Mutating a minibinder against a Terriglobia Zf-HC2 domain protein

The surface this binder covers is mostly helical: a stretch of leucines, valines and threonines, bordered by charged side chains and an extended loop. It belongs to a Zf-HC2 domain-containing protein from Terriglobia, and the sequence used may be just one domain of it. The 78-residue minibinder lays its first helix across this surface, with its second and third helices contributing on either side.

Target sequence: MVTCKDFLRELGEYLDESTDPELRAELDRHINECPNCWVVLDTTKKTINIYKGLEAQPLPERLRARLMEAVAKKIGSASNGHDC

Starting binder: SLPERENRRMIALINFIFVQSYRENGGRVSEDDIDELVEIMEEWARYEPKLVLKLLKFYKREYGIRDKKYDRLIKKLN

The predicted pose of the binder on its target:
Amino acid sequence: MVTCKDFLRELGEYLDESTDPELRAELDRHINECPNCWVVLDTTKKTINIYKGLEAQPLPERLRARLMEAVAKKIGSASNGHDC
Amino acid sequence: SLPERENRRMIALINFIFVQSYRENGGRVSEDDIDELVEIMEEWARYEPKLVLKLLKFYKREYGIRDKKYDRLIKKLN
């Protein structure tokens, strides 16, 4: 079963339509079962469209790690299995 | 591209924090979460100033954010 953390990790490829078909089916199932992840998907689509065409720059790993840590803290504090 | 995928991952992670905070606090993003997000987004803006500015404006409108540090960052990037 795909977790909220798994969904967030895979969202980029999911939106690019490059996710393996079996994994995509599991992600689709998760979105149908998790309202928070559905809202995250919808919001992410909206934010991508707002700034489409901007040239992306490489980011330091430390910045991504800091954000992942913040997310993990939120998931842990709300965790009862399906924590979205 | 790899940098574009990273930006989408960053956006998804930030969106999760906003959504979760908003839900946990009865329709409001907590000050602690705003403070943390401002620190992250300010550092991110060193690499992606236009993107971060657009995101800050989007989240301010979406979540009704009224925070001095948040607004100061918007002005700095404008």

All structures and outcomes here come from computation, and no affinity has been measured. Each step mutates the binder and is compared with the baseline, the best design up to that point.

1. Phenylalanine 16 to histidine, valine 19 to leucine and isoleucine 40 to glutamate: the binder is predicted to bind worse. His16 keeps the phenylalanine's neighbors, target Leu8, Val40, Val71 and Ile75, while Leu19 loses target Val40. Glu40, in helix 2, gains a salt bridge to target Arg66 but also lies against target Leu67. Putting polar groups against hydrophobic ones may cost more than the bridge returns.

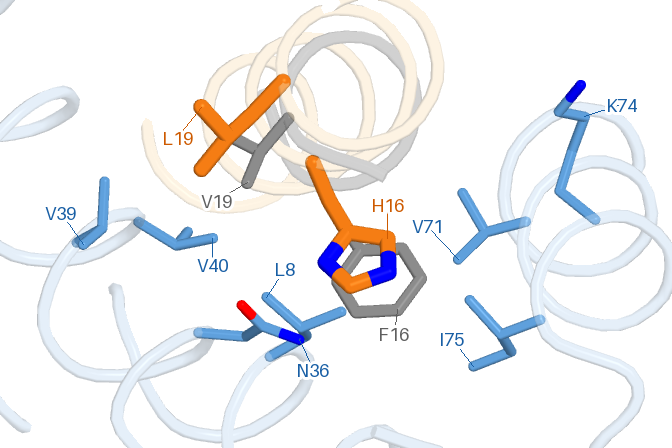
Phenylalanine 16 to histidine and valine 19 to leucine near target Leu8, Val39, Val40 and Val71, with old side chains gray, new ones orange and target residues blue. Only one of the repeated predictions is pictured each time, with dashes for its possible hydrogen bonds; the text goes by what most predictions agree on, which may be fewer bonds.

2. With phenylalanine 16 to leucine and valine 19 to isoleucine, predicted affinity holds about steady. The smaller Leu16 gives up target Leu8 and Val71 but keeps Val40 and Ile75, and Ile19 covers target Val39 and Val40 as valine does. Hydrophobic character may matter more at position 16 than the ring itself.

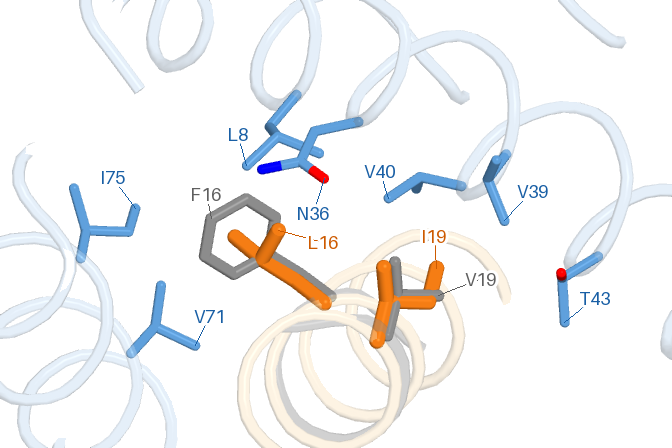
Phenylalanine 16 to leucine and valine 19 to isoleucine, among target Leu8, Val39, Val40, Val71 and Ile75.

3. Asparagine 15 to serine, arginine 23 to glycine and glutamate 48 to histidine leave the modelled interface about as good as before. Ser15 preserves the hydrogen bond to target Thr44. His48, in a binder loop, still bonds to the backbone of target Gln57 and trades target Ala56 for Leu59. Gly23 drops the arginine's hydrogen bond to target Asn36, which therefore seems dispensable.

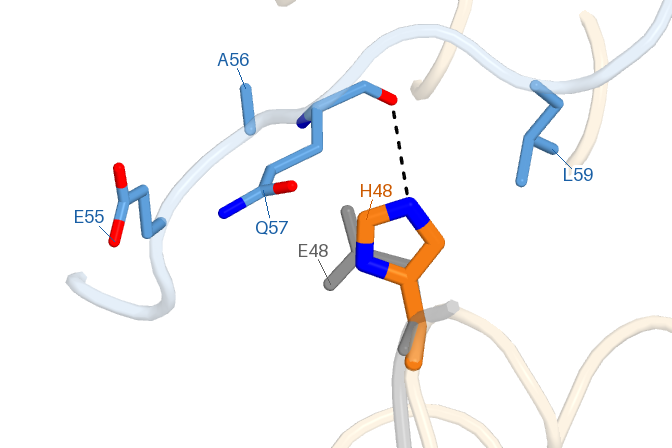
Glutamate 48 to histidine beside target Ala56, Gln57 and Leu59.

4. The combination of serine 21 to glutamine, lysine 50 to leucine and phenylalanine 58 to tyrosine performs much like the baseline in silico. Position 21 only grazes target Lys74 either way, and Leu50 takes over the lysine's contact with target Leu54. Tyr58, in helix 3, stays on target Thr47 and Ile50 but leaves Thr43. The added hydroxyl finds no evident partner.

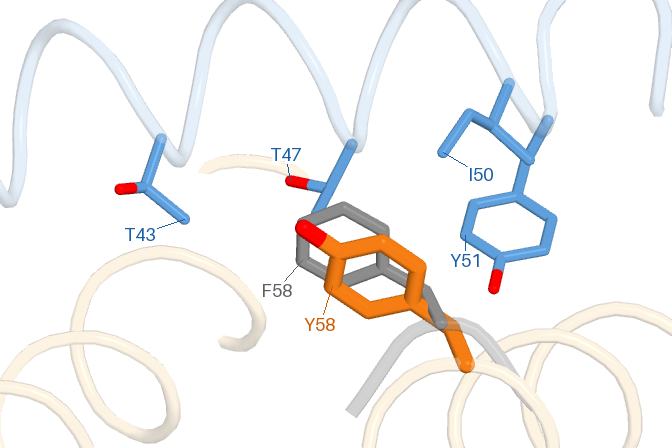
Phenylalanine 58 to tyrosine near target Thr43, Thr47 and Ile50.

5. Predicted affinity falls with proline 3 to lysine and lysine 50 to serine. Lys3, at the start of helix 1, touches target Ala56 as proline does, without gaining a salt bridge. The short Ser50 no longer reaches target Leu54, and binder Lys54 loses that leucine too. Thinner packing on the target loop could contribute, as could the new charge at position 3.

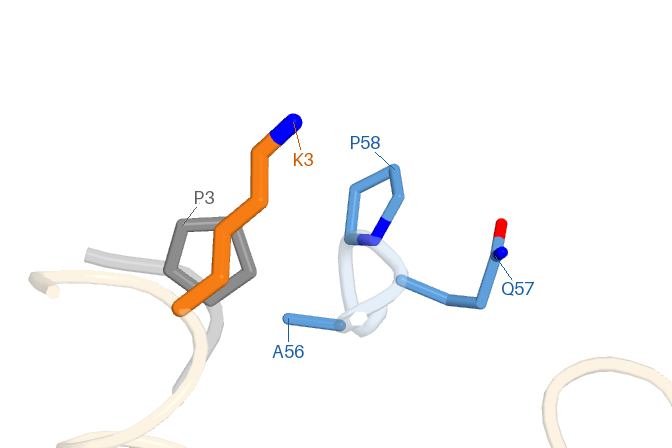
Proline 3 to lysine by target Ala56, Gln57 and Pro58.

6. Arginine 9 to glutamine and lysine 54 to isoleucine make little difference to predicted binding. Where the arginine hardly meets the target, Gln9 bonds to the backbone of target Arg9 and leans on target Arg64. Ile54 keeps target Ile50 but loses Tyr51 and Leu54, and binder Glu6 loses its salt bridge to target Arg64. Gains and losses may cancel.

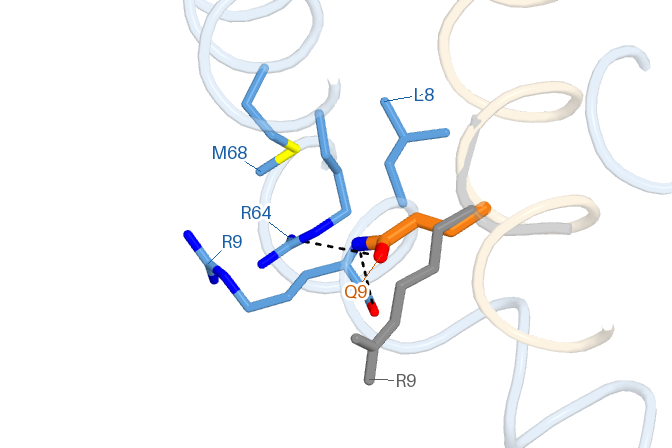
Arginine 9 to glutamine near target Arg9 and Arg64.

7. Proline 3 to alanine, alanine 12 to isoleucine and asparagine 15 to aspartate go in together, and the modelled interface improves. Ile12 extends from target Leu11 to Leu8, plausibly filling hydrophobic space that alanine leaves open. Asp15 keeps the hydrogen bond to target Thr44 and adds one to Thr47; a carboxylate is a good acceptor for threonine hydroxyls. Ala3 touches target Gln57 as well as Ala56. The credit cannot be divided, and all three enter the baseline.

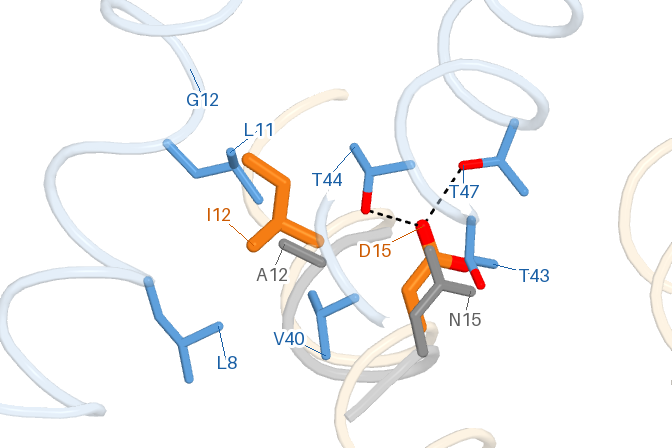
Asparagine 15 to aspartate and alanine 12 to isoleucine, facing target Leu8, Leu11, Thr44 and Thr47.

8. A variant carrying valine 19 to isoleucine and tyrosine 59 to glutamine underperforms in silico. Ile19 adds target Thr43 to its contacts with Val39 and Val40, while Gln59, in helix 3, largely loses the tyrosine's packing against target Thr47. Since Ile19 is tolerated in step 2, the missing ring is the likelier cause, although the background now differs.

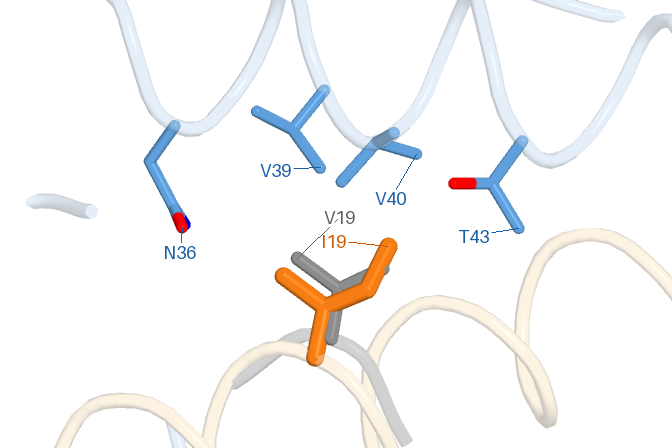
Valine 19 to isoleucine beside target Val39, Val40 and Thr43.

9. After arginine 9 to histidine, aspartate 15 to glutamate and arginine 23 to alanine, predicted affinity is about unchanged. The longer Glu15 still bonds to target Thr44 and Thr47, and His9 finds a hydrogen bond to target Arg64. Ala23 gives up the arginine's packing on target Pro35, Asn36 and Val39, again suggesting that a long side chain is optional there.

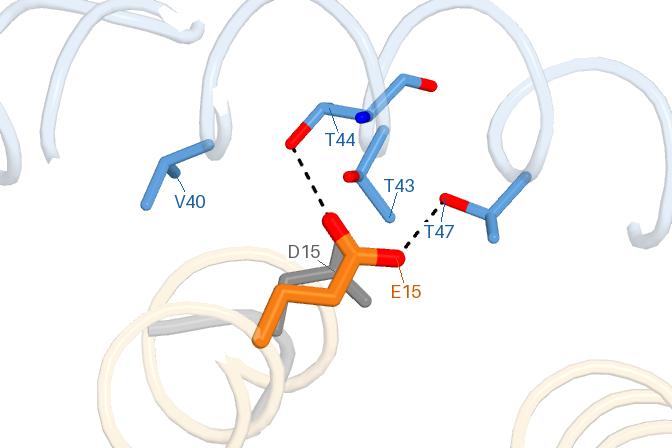
Aspartate 15 to glutamate next to target Thr43, Thr44 and Thr47.

10. With isoleucine 12 to asparagine and glutamate 43 to isoleucine, the modelled interface deteriorates sharply. Asn12 loses target Leu8 and sets a polar amide against target Leu11. Ile43, in helix 2, retains target Leu63 but cannot form the glutamate's salt bridge to target Arg62. Each position loses chemistry that complements its surroundings, so either or both could be responsible.

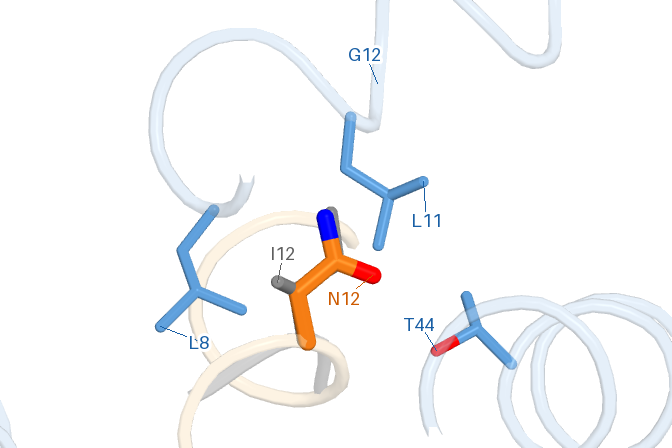
Isoleucine 12 to asparagine near target Leu8 and Leu11.

11. Arginine 9 to isoleucine plus leucine 13 to valine is predicted to bind worse. Ile9 has no lasting contact with the target, though the arginine has little to lose. Val13 keeps the leucine's partners, target Leu67, Met68 and Val71, so the contacts explain little. Valine may fill the space less well, and both new residues are beta-branched, which helices tend to disfavor.

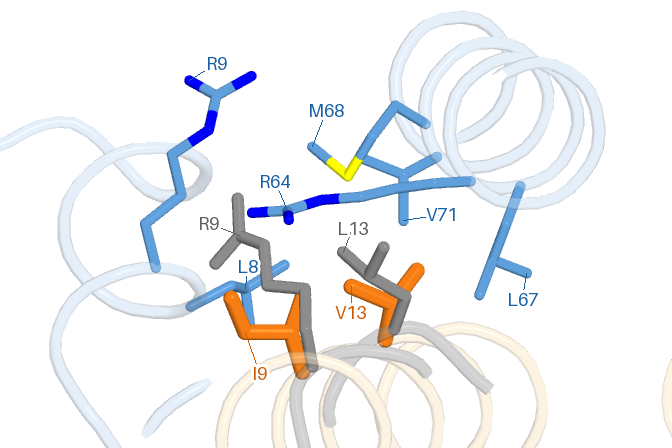
Leucine 13 to valine and arginine 9 to isoleucine, near target Arg64, Leu67, Met68 and Val71.

12. Alanine 3 to isoleucine and leucine 13 to tyrosine give a design that outperforms the baseline in silico. Ile3 reaches along the target loop to Pro58 while keeping Ala56 and Gln57, and nearby binder Asn7 gains a hydrogen bond to the backbone of target Gln57. Tyr13 holds target Leu67, Met68 and Val71 and also reaches Leu8. Larger side chains seem to cover both patches more fully. Both mutations are carried forward.

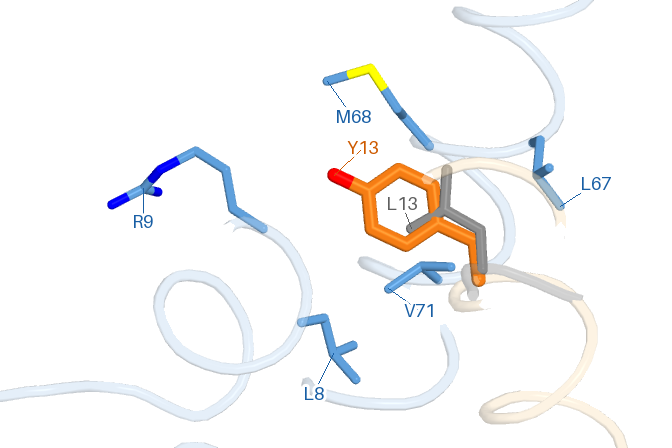
Leucine 13 to tyrosine among target Leu8, Leu67, Met68 and Val71.

13. Predicted binding stays roughly level with glutamate 6 to arginine, tyrosine 47 to phenylalanine and lysine 54 to glutamate. Arg6 swaps a salt bridge with target Arg64 for one with target Glu61, though it now sits near the like charge of Arg64. Phe47 rests on target Leu59 and Pro60 as tyrosine does, so the hydroxyl appears unnecessary. Position 54 touches target Ile50 with either charge.

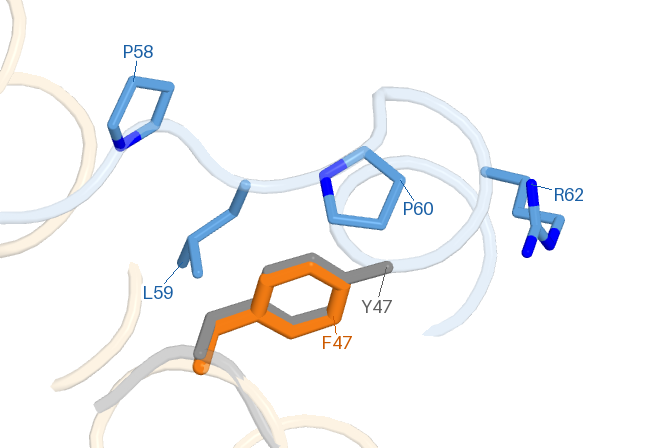
Tyrosine 47 to phenylalanine against target Leu59 and Pro60.

14. Isoleucine 3 to alanine, paired with glutamate 39 to aspartate, lowers predicted affinity. Asp39 keeps the salt bridge to target Arg66. Ala3 retreats from target Gln57 and Pro58 to Ala56 alone, and binder Asn7 loses its hold on target Gln57 and Leu59. This reverses the loop contacts gained in step 12 and points to position 3, without isolating it.

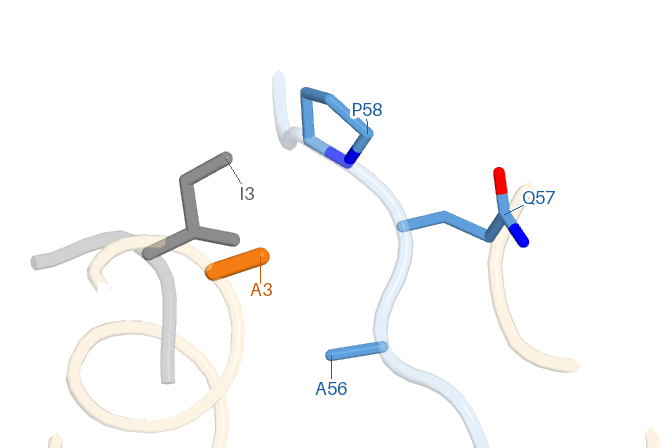
Isoleucine 3 to alanine beside target Ala56, Gln57 and Pro58.

15. Arginine 8 to asparagine, aspartate 15 to glutamate and glutamate 43 to lysine: the binder is predicted to bind far worse. Glu15 maintains its bonds to target Thr44 and Thr47, as in step 9. Asn8, however, loses the salt bridge to target Asp16 and the packing on target Ile48, and Lys43 puts a positive charge where glutamate pairs with target Arg62. The broken charge pairs are the likeliest explanation.

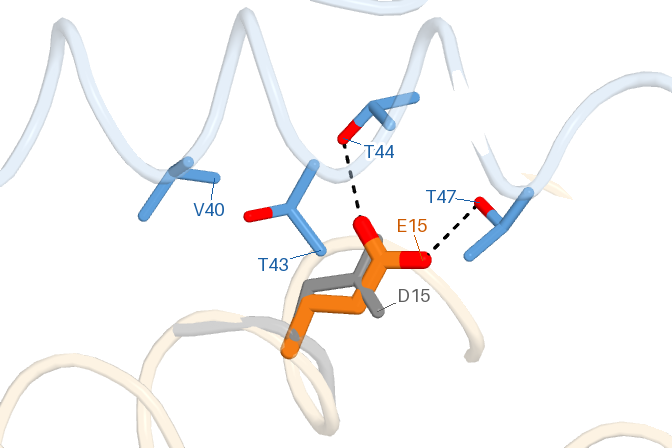
Aspartate 15 to glutamate by target Thr43, Thr44 and Thr47.

16. For arginine 9 to lysine and glutamate 39 to tyrosine, the in silico result is close to a tie. Lys9 loses the hydrogen bond that the arginine now makes to the backbone of target Arg9. Tyr39 lies against target Arg66 in place of a salt bridge, while binder Glu36 switches from target Lys73 to Arg66, possibly compensating.

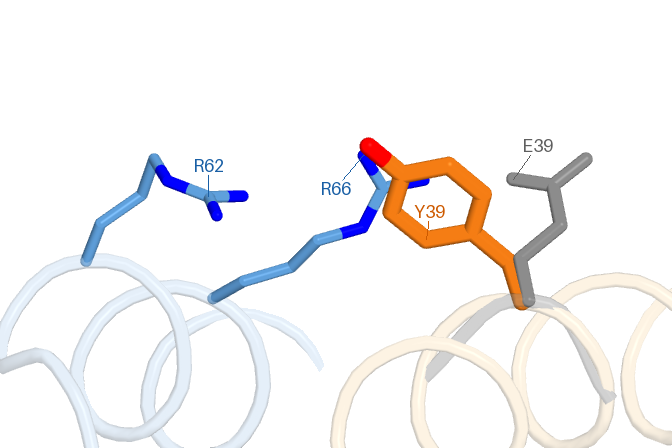
Glutamate 39 to tyrosine near target Arg62 and Arg66.

17. The modelled interface deteriorates greatly with arginine 23 to proline and aspartate 33 to glutamine. Pro23 touches target Pro35, Asn36 and Val39 but loses the hydrogen bond to Asn36. Glycine and alanine are tolerated here, so any harm from proline more likely comes from straining helix 1. Neutral Gln33 also loses the salt bridge to target Lys74, which could matter as much.

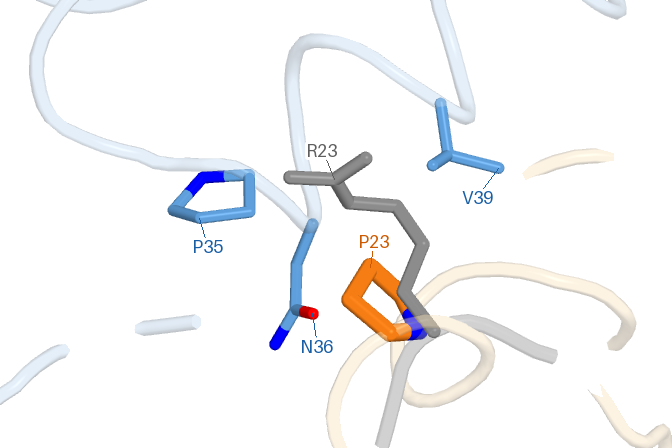
Arginine 23 to proline near target Pro35, Asn36 and Val39, with the old binder superimposed on the new pose.

The best design overall comes from step 12 and differs from the start by Ile3, Ile12, Tyr13 and Asp15. It is predicted to bind far better than the starting binder, and its interface is modelled with confidence.

Final binder: SLIERENRRMIIYIDFIFVQSYRENGGRVSEDDIDELVEIMEEWARYEPKLVLKLLKFYKREYGIRDKKYDRLIKKLN

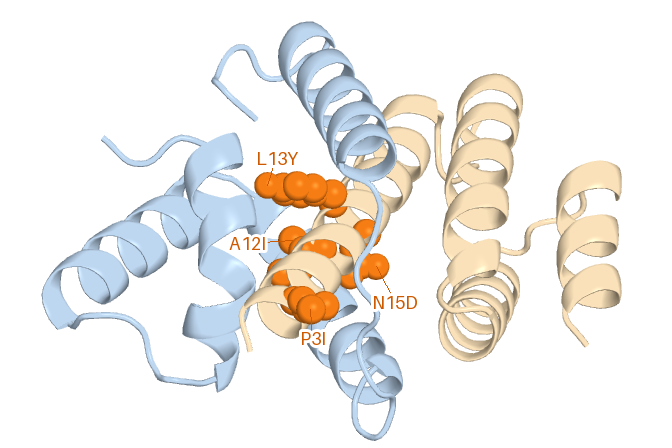
The final complex, with the target pale blue, the binder pale orange and side chains that differ from the start as orange spheres.

For this target, the predictions favor substantial hydrophobic side chains along binder helix 1: isoleucine at 3 against the target's Ala56 to Pro58 loop, isoleucine at 12 on target Leu8 and Leu11, tyrosine at 13 on target Leu67, Met68 and Val71, and phenylalanine or leucine at 16. Binder position 15 suits an acid that can bond to target Thr44 and Thr47, and position 59 seems to want its ring.

Around that core, they favor keeping binder Arg8, Asp33 and Glu43 paired with target Asp16, Lys74 and Arg62, respectively. Binder positions 9 and 54 look more permissive. Because the mutations come in groups, each preference is an inference, but the things to avoid appear to be polar residues at binder positions 12, 16 and 40, smaller ones at 3 and 13, proline at 23, and losing the acid at 43.